Mutational analysis of a minibinder against the Lj965 prophage protein

The target is the Lj965 prophage protein from Methanosarcinaceae.

Target sequence: MSTLTNEEAKNYCRMEKKYLGNNMFYMPGEVHIPLHSVDRECEFILTVRINRVELTKASFQNRVRKSVVLLRIDLGGRMHRNPNHEDVPCPHIHIYKDGYDARWAYPLPSEFSDPSDAFKTLQEFMDYCNITLKPPIQKGLELY

Starting binder sequence: QPKYTEAELLEILRAARDQDQRDRAQSPYADAEPGDPDENPFNVNYTEEELEARVRRMMEAAQ

Modelled complex:
């Protein structure tokens, strides 16, 4: 059982994270990129999804302990229904809440300056997650 | 001048759909069910009809 208190989740969200591998990644597509804390005691996964058919549809998320979603941004998709039965329009951010996993979603924070640009939003998401040594992710040359 | 014919663009979109489906199937999280609360925001199972409609919109926008 991989549950966190809210305070633990906030600490993981703030924790400095680094990509320590040597791979190059390309978008659009879907990749799952391992990250580590500075002391290498905590493992995170950055998942990047940009839909190849509809390039404005994207999802970026950060997990800790292999499976626990801390933060997830959805772009170009459907409304999300929160546990209190209220609908939150897309784009939105899911934030871990003890007892709810990442089922709570909120309006996208102002740090995300242009949600219509998935690649720019990805860069801002990595900053938001405090990824100080970013995996190299390149935009494809031809986006029809 | 359009970069692709409608037929060429449709094949490009089919290839894109196919690759997204392969990526999803090979994901370390592929066995997680799509759904609540974090319904997978990606439709990777575009029908032929949906791809054709998208091609028509893209060709119209490129005029």
């Amino acid at each position: 059982m991989s549950t966190l208190t809210n305070e633990e989740a906030k600490n993981y969200c703030r924790m400095e994270k680094k990509y320590l591998g040597n791979n190059m990644f390309y978008m659009p597509g879907e990749v799952h990129i391992p990250l580590h804390s500075v002391d290498r005691e905590c493992e995170f996964i950055l998942t990047v999804r940009i839909n190849r058919v509809e390039l404005t549809k994207a999802s970026f998320q950060n997990r800790v302990r292999k499976s626990v979603v801390l933060l997830r941004i959805d772009l170009g998709g459907r409304m999300h229904r929160n546990p209190n039965h209220e609908d939150v329009p897309c784009p939105h951010i899911h934030i871990y809440k003890d007892g709810y996993d990442a089922r709570w979603a909120y309006p996208l924070p102002s740090e995300f300056s242009d949600p219509s640009d998935a690649f720019k939003t990805l860069q801002e998401f990595m900053d938001y997650c405090n990824i100080t040594l970013k995996p190299p992710i390149q935009k494809g040359l031809e986006l029809y | 001048q359009p970069k692709y014919t409608e037929a060429e663009l449709l094949e490009i979109l089919r290839a894109a759909r196919d690759q997204d489906q392969r990526d999803r199937a090979q994901s370390p999280y592929a066995d997680a069910e799509p759904g609540d609360p974090d319904e997978n925001p990606f439709n990777v199972n575009y029908t032929e009809e949906e791809l054709e409609a998208r091609v028509r919109r893209m060709m119209e926008a490129a005029q």

All structures and binding outcomes described here are computed predictions, and none has been measured.

The first design gives the binder threonine in place of Leu13, glutamate in place of Asp20, serine in place of Glu39 and arginine in place of Tyr46. On the target, the original leucine touches Tyr144, the aspartate holds Arg52, the glutamate's backbone hydrogen-bonds to Arg72, and the tyrosine engages Asn51, Val53 and Glu54. The design ranks far worse, leaving the starting sequence as the running best. No reliable binding pose emerges, and the loss cannot be assigned to one mutation.

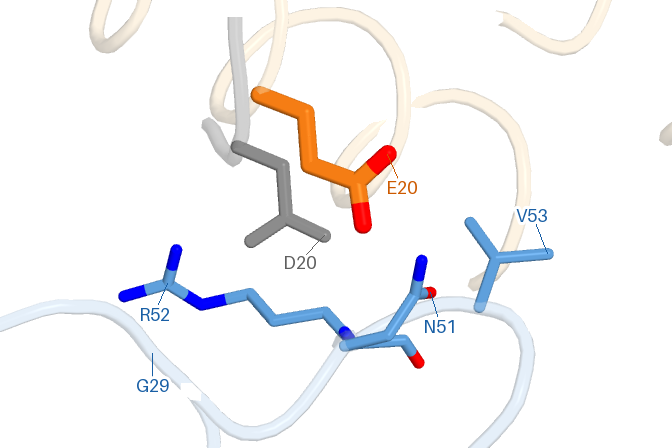
Glutamate (orange) in place of binder Asp20 (gray), overlaid on the earlier pose, with target Gly29, Asn51, Arg52 and Val53 in blue. Throughout, dashed lines are the polar contacts of just the one model drawn; the description keeps to bonds found in a majority of the models.

The second design has proline in place of Asp20, a first-helix residue that forms a salt bridge with target Arg52 and a hydrogen bond to its backbone. This mutation is expected to reduce affinity greatly and is dropped. The binder cannot be placed with confidence, probably because proline both removes the carboxylate and disrupts the helix.

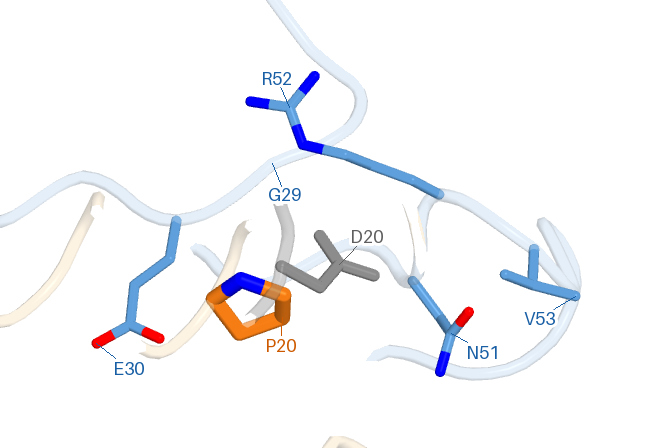
Proline in place of binder Asp20, near target Glu30, Asn51 and Arg52.

The third design combines threonine in place of Ser27, glycine in place of Glu39, lysine in place of Tyr46 and histidine in place of Arg54. The original residues contact target His32, Arg72, the Asn51/Val53/Glu54 patch and Glu54, respectively. It is predicted to bind more weakly and is not kept. In a shifted pose, Thr27 retains its hydrogen bond, but Gly39 disengages and His54 lacks the arginine's salt bridge. Lys46 pairs with target Glu54 but loses target Asn51 and approaches the like-charged target Lys57. Any of these changes could contribute.

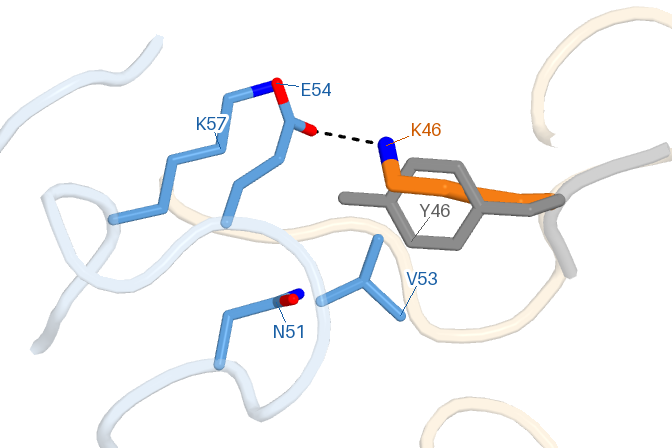
Lysine in place of binder Tyr46, with target Asn51, Val53, Glu54 and Lys57.

The fourth design puts phenylalanine in place of Ser27, a loop residue hydrogen-bonded to target His32. Its ranking is essentially unchanged, and the running best stands. The ring rests on target His32 without the hydrogen bond, and a shift lets binder Glu33 pair with target Arg49 and Arg72. The gains and losses may cancel.

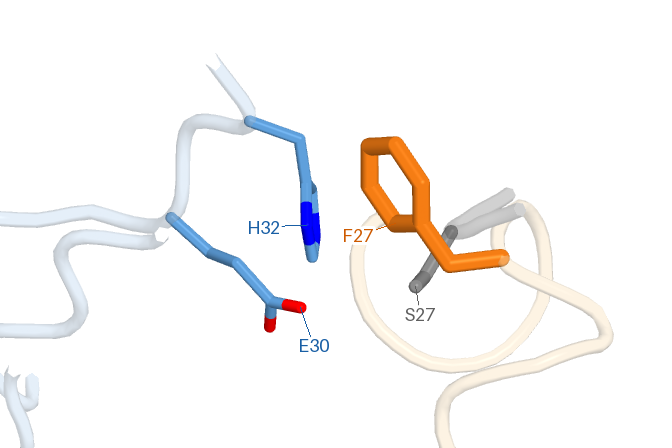
Phenylalanine in place of binder Ser27, with target Glu30 and His32.

The fifth design has asparagine in place of Asp38, a loop residue whose backbone hydrogen-bonds to target Arg72. The mutation is expected to enhance affinity, and this design becomes the running best. Asn38 hydrogen-bonds to target Arg63, while binder Pro37 takes over the backbone bond and lies against target Val69. Binder Tyr4 also meets target Leu143. Removing a negative charge near arginines is not an obvious gain, so the benefit may come from better seating of the loop.

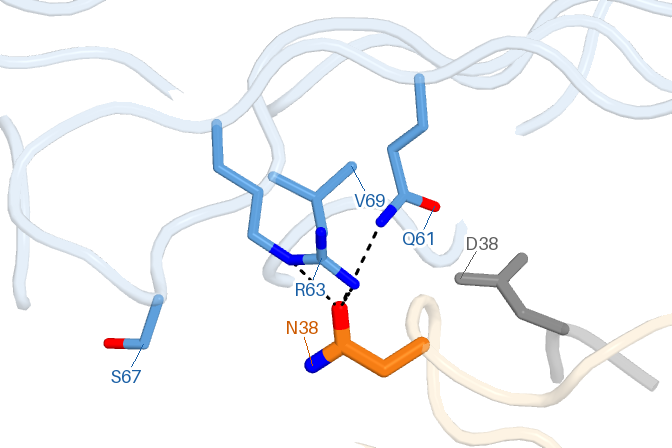
Asparagine in place of binder Asp38, with the old binder overlaid on the new pose, near target Gln61, Arg63, Ser67 and Val69.

The sixth design adds phenylalanine in place of Leu13, glycine in place of Pro28, histidine in place of Asp36 and asparagine in place of Tyr46. On the target, the leucine and aspartate graze Val53 and Arg72, respectively, the proline rests on His32, and the tyrosine hydrogen-bonds to Asn51 and Glu54. Much weaker binding is predicted, and the set is discarded. Phe13 leans on target Val53, but Gly28 loses contact, His36 only brushes target Asp101, and Asn46 no longer reaches target Glu54. The missing tyrosine ring and a more flexible loop are plausible causes.

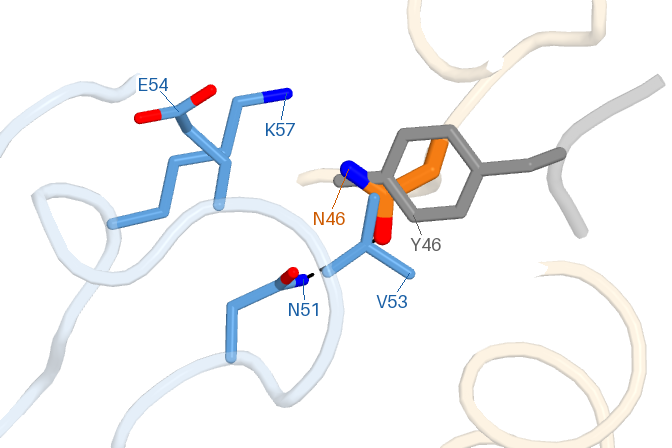
Asparagine in place of binder Tyr46, with target Asn51, Val53, Glu54 and Lys57.

The seventh design carries tryptophan in place of Gln19, tyrosine in place of Asp20, arginine in place of Asn38 and lysine in place of Pro41. Beforehand, the first two contact target Arg52, the asparagine bonds to target Arg63, and the proline sits on target Ser59 and Asp74. It ranks far worse and is dropped. There is no dependable pose to inspect, but removing an acid and adding positive charges probably suits this arginine-rich surface poorly.

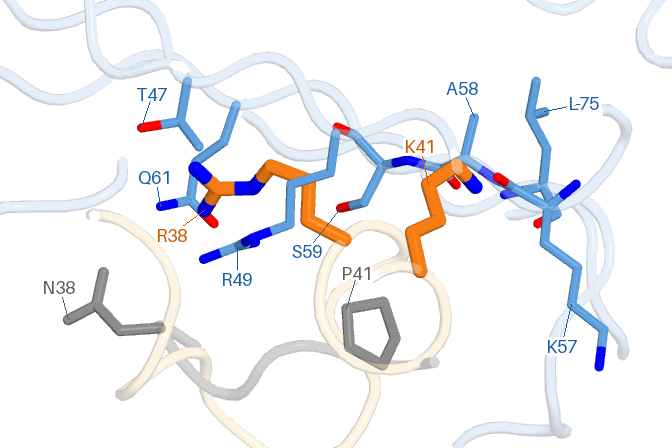
Arginine in place of binder Asn38 and lysine in place of Pro41, overlaid on the earlier pose, near target Arg49, Lys57, Ser59 and Gln61.

The eighth design has glutamate in place of Lys3, valine in place of Ile12, phenylalanine in place of Asp20 and methionine in place of Pro37. Their former target partners are, in order, the Glu142 backbone, Leu143 (marginally), Arg52, and the Val69/Arg72/Ala102 patch. A large reduction in affinity is expected, so the running best is retained. The binder shifts, Glu3 and Val12 make no lasting contact, and Met37 moves to target Arg103. Phe20 still touches target Arg52 but cannot supply the aspartate's polar bonds, which may explain part of the loss.

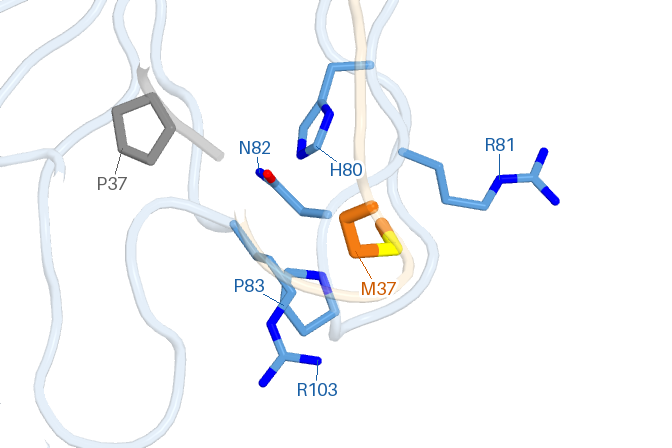
Methionine in place of binder Pro37, with the old binder overlaid on the new pose, near target His80, Pro83 and Arg103.

The ninth design puts asparagine in place of Asp23, which forms a salt bridge from the first helix to target Arg52. It ranks worse, and the aspartate stays. Asn23 instead hydrogen-bonds to target Glu30 and His32, in an altered pose that separates binder Tyr4 and Leu9 from target Leu143 and Tyr144. Because the two side chains are similar in size, the negative charge is probably what matters.

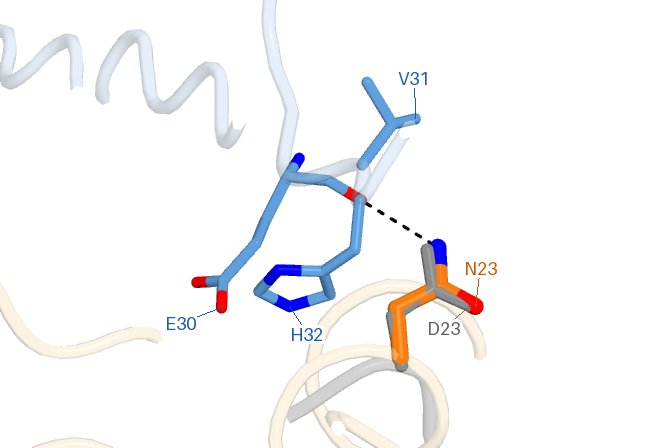
Asparagine in place of binder Asp23, with the old binder overlaid on the new pose, near target Glu30, Val31 and His32.

The tenth design combines glutamate in place of Lys3, asparagine in place of Arg17, arginine in place of Gln19 and glutamine in place of Asn38. The original residues meet the target at the Glu142 backbone, Val53 (lightly), Arg52 and Arg63, respectively. Weaker binding is predicted, and none is carried forward. As the pose moves, Glu3 and Gln38 lose their predecessors' hydrogen bonds, and Arg19 sits against target Arg52. The lost bonds and charge repulsion could both contribute.

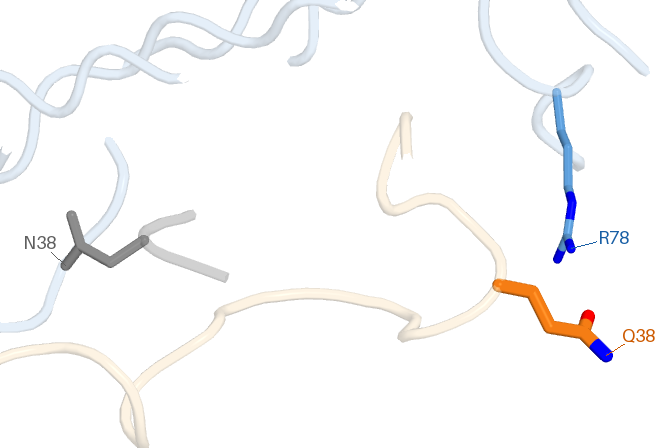
Glutamine in place of binder Asn38, with the old binder overlaid on the new pose, near target Arg78.

The eleventh design has proline in place of Ala16, threonine in place of Asp20, alanine in place of Pro41 and aspartate in place of Asn43. In the running best, the first two contact target Arg52, Pro41 touches target Ser59 and Asp74, and the Asn43 backbone bonds to target Asn51. The design ranks far worse and is set aside. Its placement is uncertain, though a proline within the helix and loss of the Asp20 charge are likely liabilities.

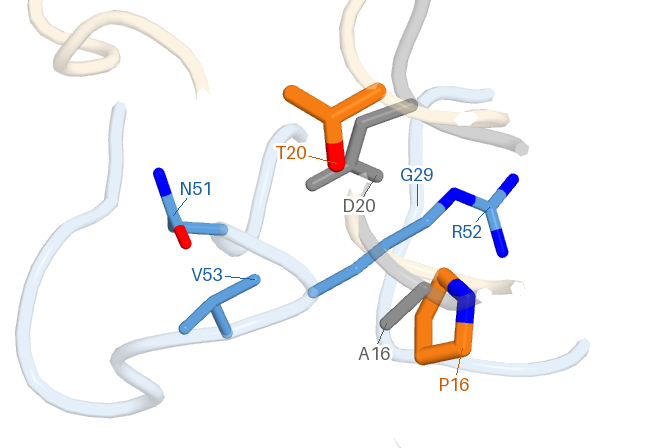
Threonine in place of binder Asp20 and proline in place of Ala16, near target Asn51, Arg52 and Val53.

The twelfth design puts glutamine in place of Phe42, a loop residue lying against target Lys57 and Ala58. Predicted affinity is about the same, and the mutation is not adopted. Gln42 contacts target Arg49 and Asn51 in a shifted pose, suggesting that an aromatic ring is dispensable here.

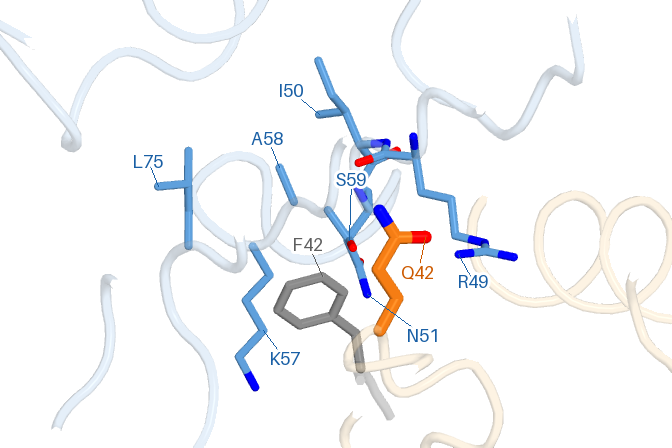
Glutamine in place of binder Phe42, with target Arg49, Asn51, Lys57 and Ala58.

The thirteenth design carries glycine in place of Ala16, glutamine in place of Arg24, valine in place of Phe42 and aspartate in place of Asn45. On the target, the alanine touches Arg52, the arginine grazes Glu30, and the phenylalanine meets Lys57 and Ala58, while the asparagine has no stable partner. The design is predicted to bind more tightly and becomes the running best, with all four mutations joining Asn38. Val42 keeps the ring's partners and adds a backbone hydrogen bond to target Asn51, and binder Glu39 gains a salt bridge with target Arg72. The other new residues make little or no contact. A compact valine may help the loop settle, but its contribution is not isolated.

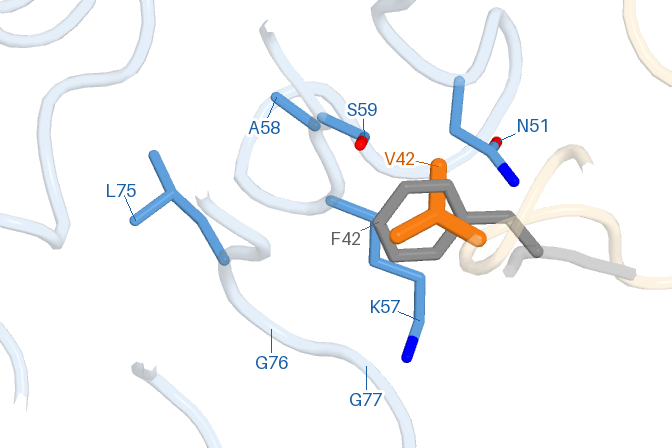
Valine in place of binder Phe42, with target Asn51, Lys57, Ala58 and Ser59.

The fourteenth design has alanine in place of Leu9, methionine in place of Gln19, valine in place of Pro41 and isoleucine in place of Leu51. The replaced residues touch target Leu143 (faintly), Arg52, the Ser59/Arg72/Asp74 patch and Val53, respectively. These mutations are expected to reduce affinity sharply and are discarded. Without a credible pose, contacts cannot explain the result, although losing the proline's rigidity is one possibility.

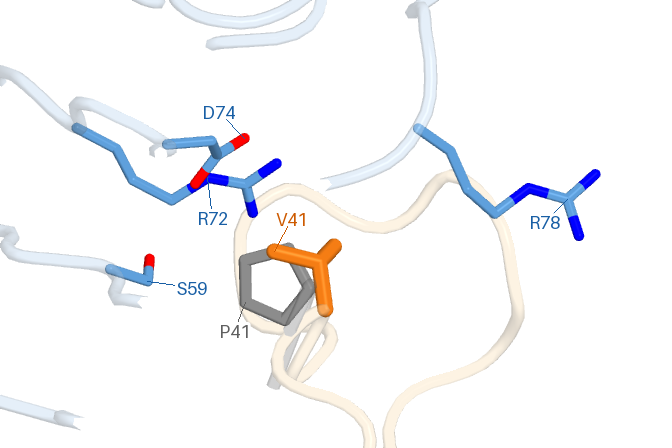
Valine in place of binder Pro41, with target Ser59, Arg72, Asp74 and Arg78.

The fifteenth design combines glutamate in place of Lys3, valine in place of Leu9, glutamate in place of Asp20 and phenylalanine in place of Asn40. Their previous target contacts are the Glu142 backbone, Leu143 (slight), Arg52 and Arg49, respectively. It ranks far worse, leaving the running best unchanged. Glu3 and Val9 lose contact, and Phe40 lies on target Thr47, Ser59 and Arg72 while binder Glu39 loses its salt bridge. Glu20 keeps the bond to the target Arg52 backbone but pairs its charge with target Arg49. Side-chain length may therefore matter at position 20, though the accompanying mutations cloud that inference.

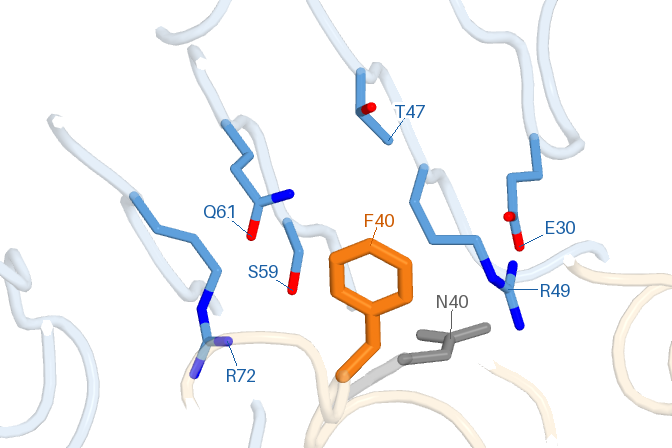
Phenylalanine in place of binder Asn40, with target Thr47, Arg49, Ser59 and Arg72.

The sixteenth design puts tryptophan in place of Gln19, which rests against target Arg52 from the first helix. No appreciable change in affinity is expected, and glutamine is retained. Trp19 touches the same arginine, so the larger ring apparently adds little.

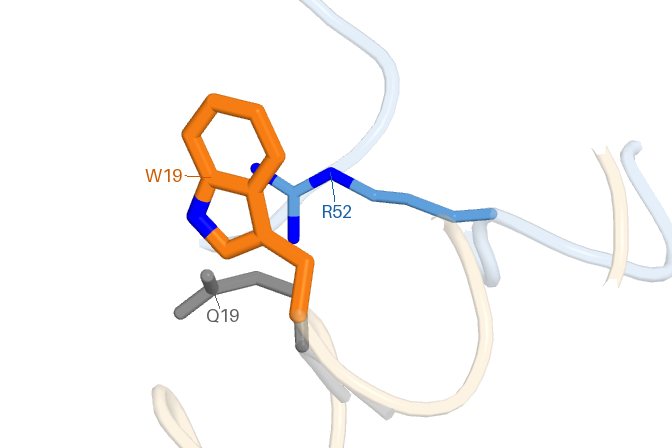
Tryptophan in place of binder Gln19, beside target Arg52.

The seventeenth design has leucine in place of Gly35, a loop residue that skims target Val69, Arg72 and Ala102. It ranks about level with the running best and does not replace it. Leu35 contacts target Arg72, His94 and Arg103, but the pose shifts and binder Glu39 loses its salt bridge with target Arg72. Losses along the loop may offset the new packing.

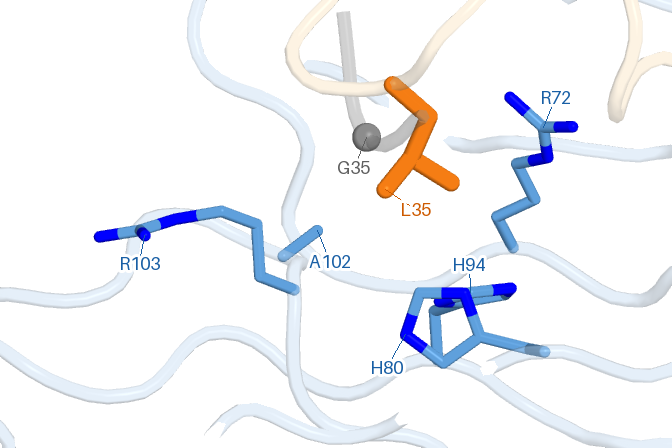
Leucine in place of binder Gly35, with target Arg72, His94, Ala102 and Arg103.

The best design overall is the thirteenth, which differs from the start by Gly16, Gln24, Asn38, Val42 and Asp45. It ranks far better than the starting binder, and its interface is predicted with confidence.

Final binder sequence: QPKYTEAELLEILRAGRDQDQRDQAQSPYADAEPGDPNENPVNVDYTEEELEARVRRMMEAAQ

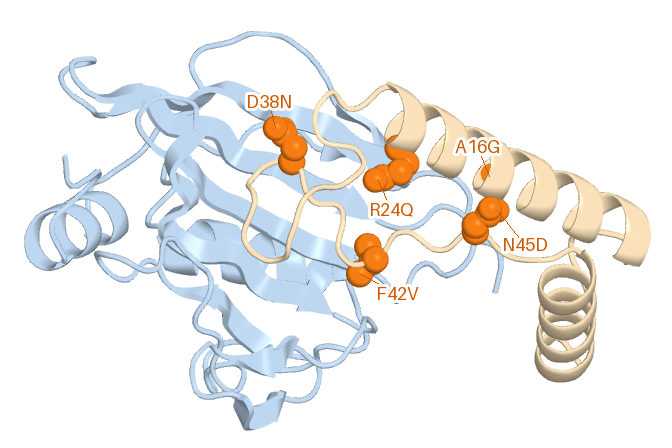
The final complex, with the target in pale blue, the binder in pale orange and the side chains that differ from the start as orange spheres.

The predictions favor a binder that holds target Arg52 with short acidic side chains, Asp20 and Asp23, on its first helix. In the loop, they favor neutral Asn38 over aspartate. They also favor an arrangement in which Pro37 rests on target Arg63 and Val69, Glu39 pairs with target Arg72, Pro41 sits on target Ser59 and Asp74, and a compact Val42 bonds through its backbone to target Asn51. Binder Tyr46 and Arg54 supply a hydrogen-bonding ring and a positive charge around target Val53 and Glu54, while Tyr4, Ile12 and Met58 offer hydrophobic contact to target Leu143 and Tyr144. Single mutations support the preferences at binder positions 23 and 38; the rest depend largely on modelled contacts and combined mutations.

The predictions disfavor replacing binder Asp20, Pro41 or Tyr46, since every design that does so ranks lower, although nearly always with other mutations present. They also argue against neutralizing Asp23, placing proline in the first helix and, more tentatively, adding positive charge beside the target's arginines. Extra bulk at binder position 19, 27 or 35 brings no predicted gain in affinity.